# Mutating a minibinder against a bacterial GxxExxY protein

The target is a GxxExxY protein from bacteria.

Target sequence: MCNNEDHDLSWRVIGLAIEVHRQLGPGLLERVYEECLCYELQQAGIPFLRQSRLPLRYKATELNCGFLIDLVIDNSLIVEIKSVDQILPVHEAQLLTHLRLSRIPLGLLMNFNTAVLKDGIRRRRV

Starting binder: PLVFTREDLRRALAKFVGRTIPEVVNGAAERFERHEGHSAEDSRSFVRFYIELVRALREIERARAAQ

Folding the sequences together gives this model.
Amino acid sequence: MCNNEDHDLSWRVIGLAIEVHRQLGPGLLERVYEECLCYELQQAGIPFLRQSRLPLRYKATELNCGFLIDLVIDNSLIVEIKSVDQILPVHEAQLLTHLRLSRIPLGLLMNFNTAVLKDGIRRRRV
Amino acid sequence: PLVFTREDLRRALAKFVGRTIPEVVNGAAERFERHEGHSAEDSRSFVRFYIELVRALREIERARAAQ
């Protein structure tokens, strides 16, 4: 069973993403959707970080190939934005990796290249 | 801060020949977002521009279909 606060935040973010998708339609570059969603988050007063880097450490050395997270929202939700024909297992595996490394338990994978945005959303929990 | 003018919009709309709405918008996005860094105010200007551009392209598309 989901935490009520996690459910409330994810519901709010999905609602904002649906509005972005209504305004723009499918098929645009990921960064257009990211920019618009970040604008909506800001207008809603929801704190977020965009393009957050998770350093990868190996034997006390930080490697240059760290992971890059599209959005970390209120330190409690990861959102990864896609504009692809189909979500692939590699996309979901990447989200799970980001959740585990960041220790954030909930993530949304959002494919804006859909006729109905809700059909392009995948939710993952760790 | 960046301000998008009517001329910027007109130039983007002029590319709506033999292209889809996504192609025109993506082309504009690539051109504008090659600039290094931008402020939160610049971000609002980009967002407003994208929304206005999509709306204008849809109006043109509807007008062409009605002919």

All structures and changes in binding described here are computed predictions, not laboratory measurements.

## 1. Val54Pro

Versus the parent, here the starting binder, the Val54Pro variant is predicted to be a far weaker binder. Val54, in the binder's third helix, rests against target Leu24, whereas the proline variant cannot be placed reliably on the target. Proline lacks the amide hydrogen that a helix needs, so it probably distorts this segment. Val54 stays.

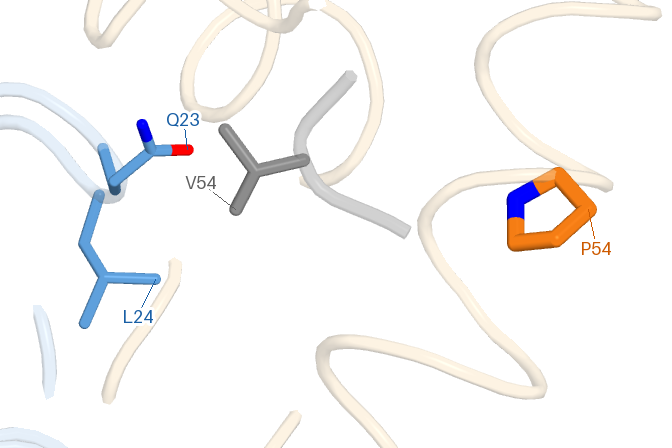
Val54Pro laid onto the parent's pose near target Gln23 and Leu24, with the old side chain gray, the new one orange and target residues blue. Here and below, any dashes link polar atoms that lie close in one sampled model; some don't hold up in repeat predictions, and the text doesn't count them.

## 2. Arg58Lys

As for Arg58Lys, the binder ends up with much worse predicted binding. Arg58, one turn further along helix 3, hydrogen-bonds to the backbone of target Gln23. Lysine only grazes that residue, and a new contact between binder Phe32 and target Arg31 does not compensate. Since the charge is unchanged, arginine's reach and guanidinium group appear to be what matters. Arg58 is retained.

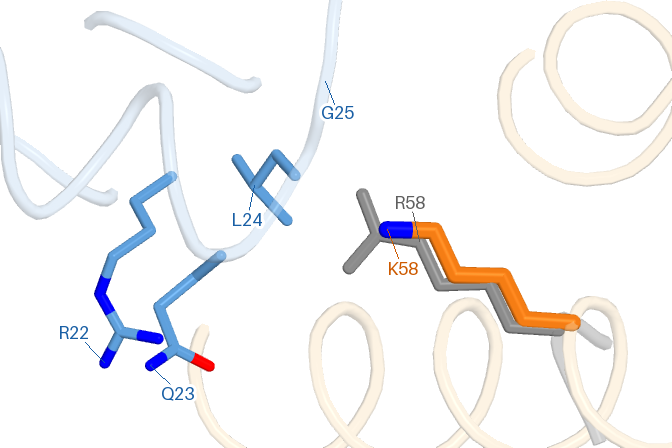
Arg58Lys beside target Arg22, Gln23, Leu24 and Gly25.

## 3. Arg44Ser

If Arg44Ser goes ahead, the parent is expected to be roughly matched as a binder. Both side chains lie against target Tyr39 from helix 3, which suggests that this contact needs neither length nor charge. The mutation is not carried forward.

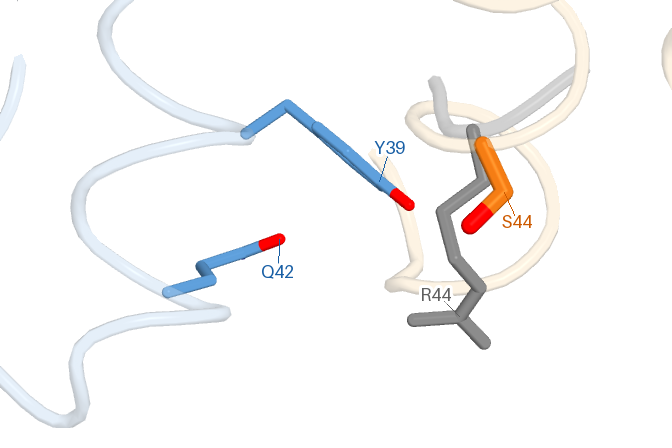
Arg44Ser with target Tyr39 and Gln42.

## 4. His38Asn

For His38Asn, predicted binding holds steady. His38, in a binder loop, hydrogen-bonds to target Glu35, while asparagine finds no lasting partner. The bond seems dispensable, perhaps because binder Ser43 also engages that carboxylate. The parent is unchanged.

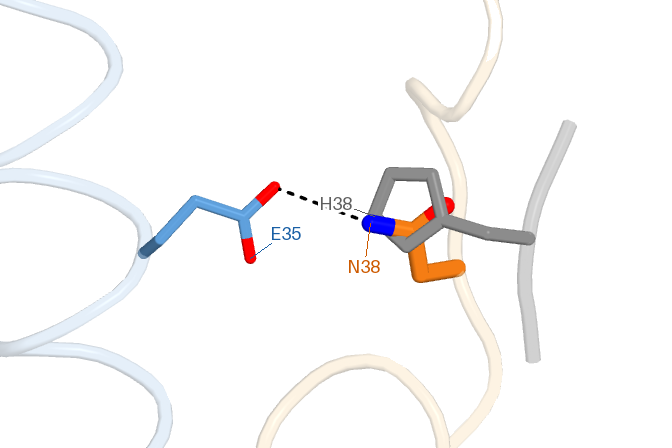
His38Asn near target Glu35.

## 5. Arg58Glu

Compared with the parent, the Arg58Glu variant is modelled as much the weaker binder. The hydrogen bond to the backbone of target Gln23 disappears, the binder shifts, and its Pro22 leaves target Leu28. Glutamate cannot donate a hydrogen bond to a backbone carbonyl, so an anchor is plausibly lost. Arg58 again stays.

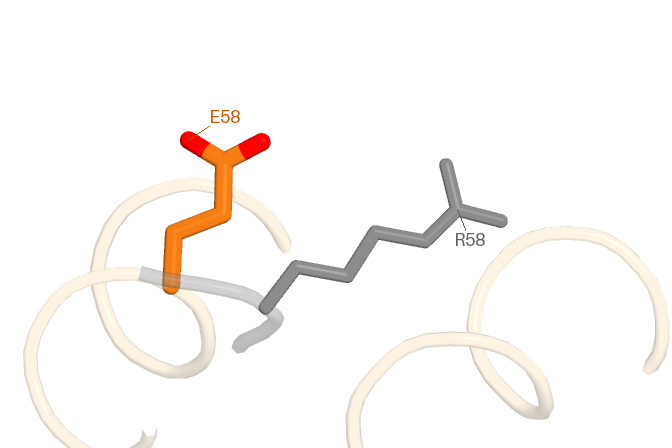
Arg58Glu, with the parent laid onto the variant's pose.

## 6. Tyr50Phe

With Tyr50Phe, the binder ends up binding better in the prediction. Either ring reaches from helix 3 to target Val32. Binder Phe46 now also meets target Val32 and Glu35, while packing is lost between binder Glu33 and target Arg31, and between binder Val47 and target Glu35. Removing the hydroxyl may suit the nonpolar surroundings and let the neighbours settle differently. This variant becomes the parent.

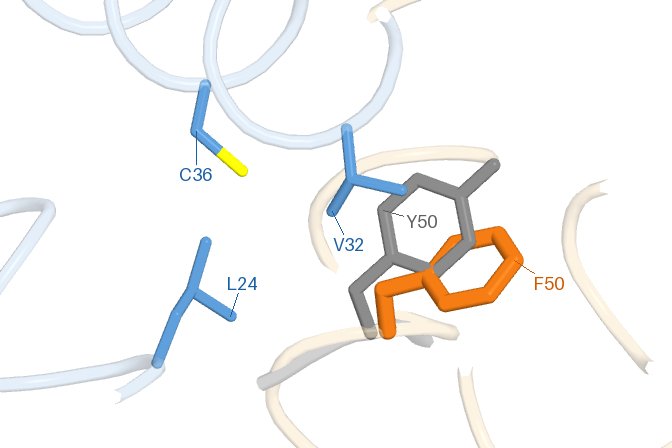
Tyr50Phe among target Leu24, Val32 and Cys36.

## 7. Arg48Leu

If Arg48Leu is introduced, the new parent is predicted to be about equalled. Neither residue at this helix 3 position keeps contact with the target, which may explain the tolerance. Binder Phe50 loses its contact with target Val32 at no evident cost. Arg48 is kept.

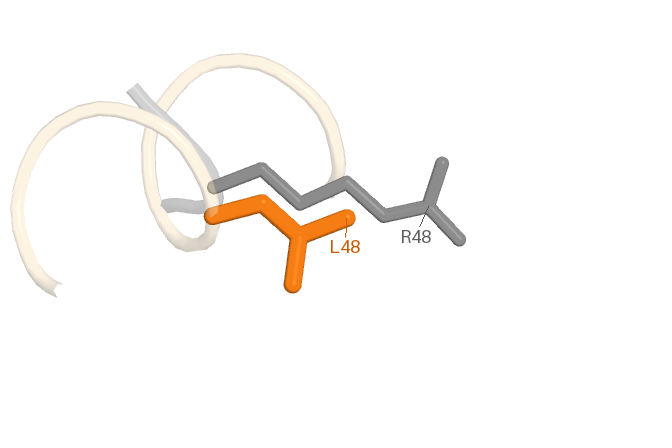
Arg48Leu, with no target residue near enough to draw.

## 8. Ile51Leu

For Ile51Leu, computed binding is essentially level. Ile51, in helix 3, only brushes target Gln23 and Leu24, and leucine sits more fully against both. Binder Val47 regains target Glu35, but binder Phe50 parts from target Val32 and binder Arg55 loses its hydrogen bond to target Gln23. Gains and losses may cancel, and Ile51 remains.

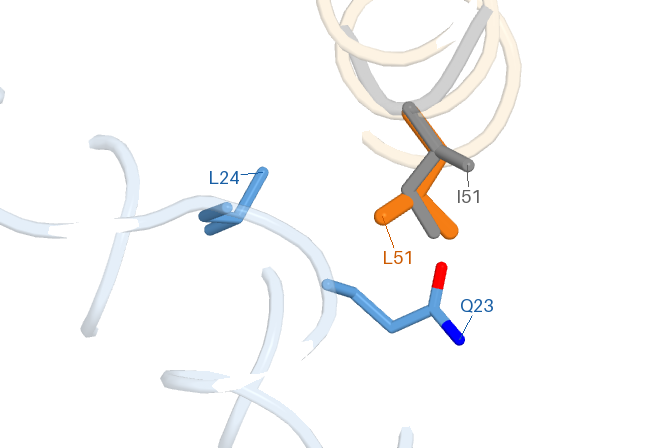
Ile51Leu beside target Gln23 and Leu24.

## 9. Phe46Lys

Versus the parent, the Phe46Lys variant is predicted to be about as good a binder. Lysine keeps this helix 3 position in touch with target Glu35 but gives up target Val32. Binder Glu33 forms a salt bridge with target Arg31 and binder Val47 meets target Glu35, possibly offsetting the lost nonpolar contact. Phe46 stays.

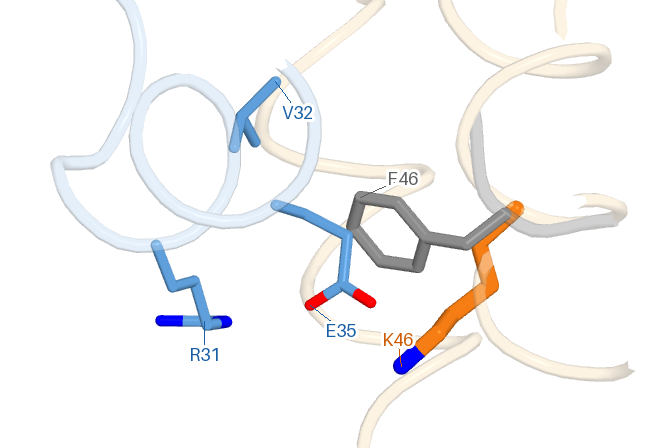
Phe46Lys with target Arg31, Val32 and Glu35.

## 10. Val47Trp

As for Val47Trp, modelled binding ends up far worse. Val47, in helix 3, nestles against target Cys36 and Tyr39, whereas tryptophan lies on target Arg31 and Glu35 in a shifted complex. Binder Val25, Arg44 and Phe46 lose target Leu28, Tyr39 and Val32, respectively, although binder Glu33 gains target Arg31 and binder Ile51 gains target Cys36. The indole is probably too bulky for the original site, and the mutation is dropped.

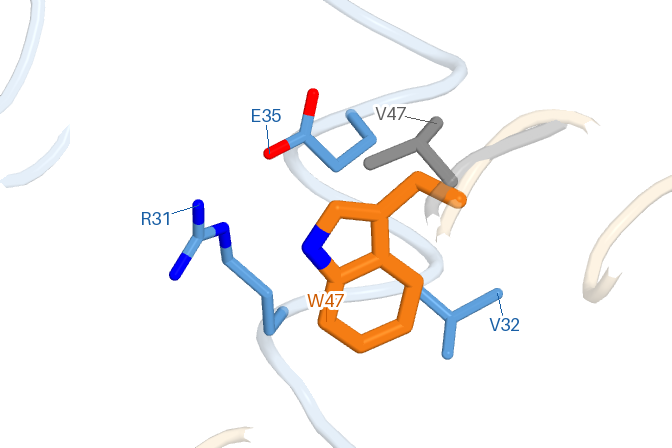
Val47Trp near target Arg31, Val32 and Glu35, with the parent laid onto the variant's pose.

## 11. Phe50Leu

If Phe50Leu is made, the parent is expected to remain the better binder. Where phenylalanine rests on target Val32, leucine scarcely reaches target Val32 and Cys36. Binder Phe46 also loses target Val32 and Glu35, and binder Pro22 loses target Gly27. New packing of binder Glu33 and Val47 against target Arg31 and Glu35, respectively, does not make up for this. The ring may support the surrounding interface, and Phe50 is retained.

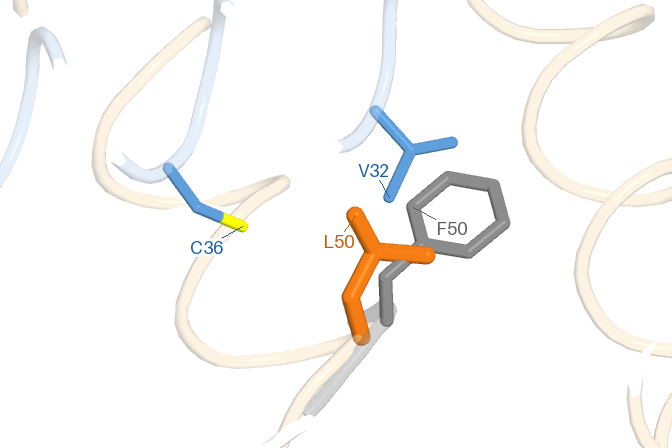
Phe50Leu beside target Val32 and Cys36.

## 12. Glu33Asp

For Glu33Asp, predicted binding is little changed. In the parent, loop residue Glu33 hardly meets target Arg31; the shorter aspartate forms a salt bridge with it, while binder Phe50 loses target Val32. Ion pairs must compete with water, which may limit the benefit. The parent stands.

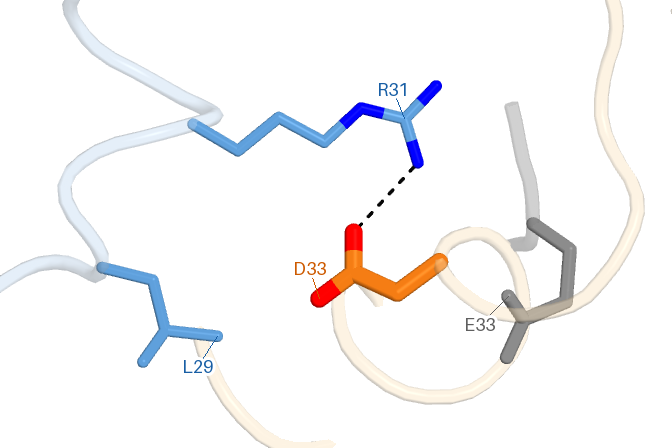
Glu33Asp near target Leu29 and Arg31.

## 13. Ala29Glu

Against the parent, the Ala29Glu variant is predicted to be the weaker binder. Ala29, in the binder's second helix, skims target Leu29 and Val32. Glutamate presses against both and against target Arg31, with which it forms a salt bridge. These added contacts do not explain the decline, though placing a charge beside nonpolar groups may be costly. Ala29 stays.

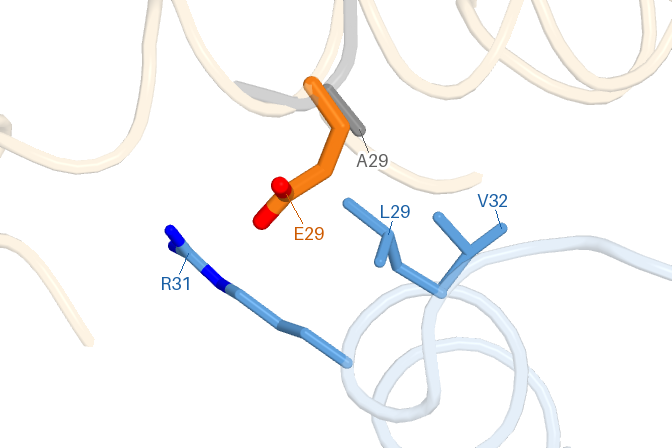
Binder mutation Ala29Glu with target Leu29, Arg31 and Val32.

## 14. Val47Ala

With Val47Ala, the binder ends up with better computed binding. Alanine preserves valine's contacts with target Cys36 and Tyr39. New hydrogen bonds join binder His38 to target Arg31 and binder Ser43 to target Arg50, while binder Phe50 loses target Val32. Taken with the tryptophan result, this suggests that a small side chain lets helix 3 seat more favorably. This variant becomes the parent.

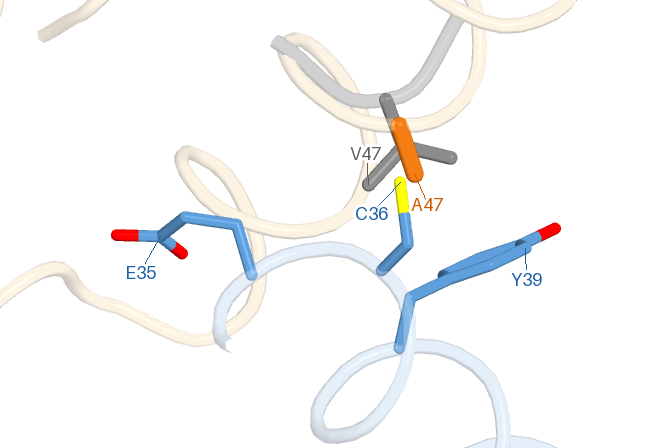
Val47Ala among target Glu35, Cys36 and Tyr39.

## 15. Arg55Ala

If Arg55Ala goes ahead, the parent's predicted binding is roughly matched. Alanine removes this helix 3 position's hydrogen bond to target Gln23 and makes no persistent contact of its own. Binder His38 also loses its bond to target Arg31. Neither bond appears essential, but without a gain the mutation is set aside.

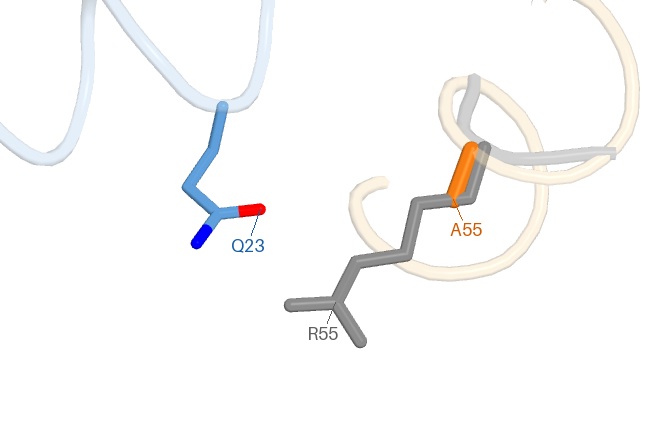
Arg55Ala beside target Gln23.

## 16. Ser43His

For Ser43His, modelled binding is steady. Ser43, in helix 3, hydrogen-bonds to target Glu35 and Arg50. Histidine keeps the first bond and trades the second for packing against target Cys38, Tyr39 and Gln42, while binder His38 loses its bond to target Arg31. The exchange seems even, and Ser43 remains.

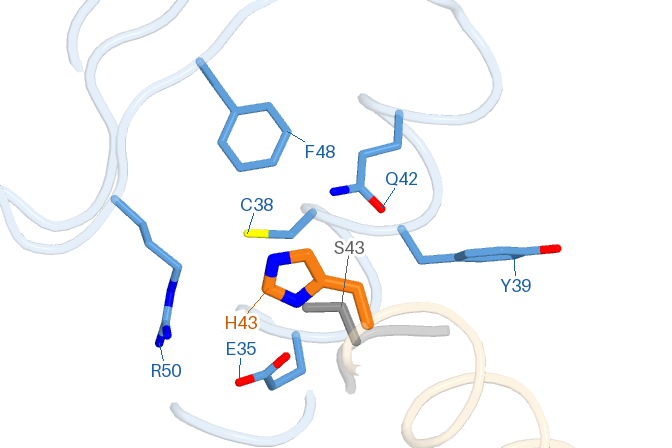
Ser43His with target Glu35, Cys38, Tyr39, Gln42, Phe48 and Arg50.

## What the target wants from a binder

The best design combines Tyr50Phe and Val47Ala and is predicted to bind better than the starting binder.

Final binder: PLVFTREDLRRALAKFVGRTIPEVVNGAAERFERHEGHSAEDSRSFARFFIELVRALREIERARAAQ

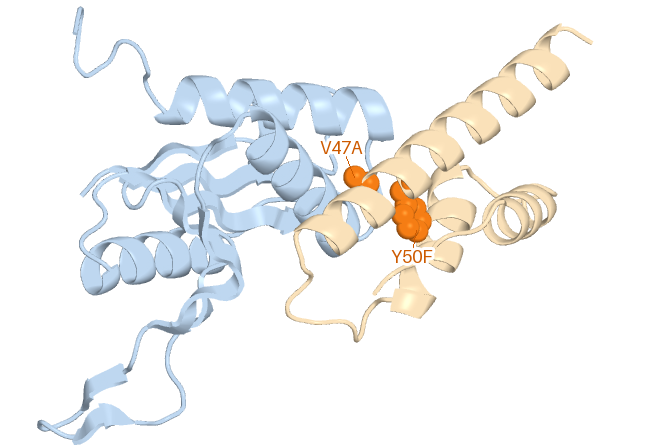
The final complex, with the target pale blue, the binder pale orange and the mutated side chains Phe50 and Ala47 as orange spheres.

The predictions favor a binder whose third helix carries most of the interface. They prefer arginine at position 58, which in the final design hydrogen-bonds to the backbone of target Arg22 and Gln23, and a small residue such as alanine at 47, against target Cys36 and Tyr39. At 50, phenylalanine fares better than tyrosine or leucine, although its direct contact with target Val32 can lapse without penalty. Binder Val54 covers target Leu24. From helix 2, Pro22, Val25 and Asn26 hold the target's Gly27 to Leu29 loop, but their preferences are untested.

Binder positions 33, 38, 43, 44, 46, 48, 51 and 55 each tolerate the one replacement tried, and an added salt bridge to target Arg31 brings no predicted gain in any variant that forms one. The predictions disfavor proline at 54, lysine or glutamate at 58, tryptophan's bulk at 47, leucine at 50 and glutamate at 29.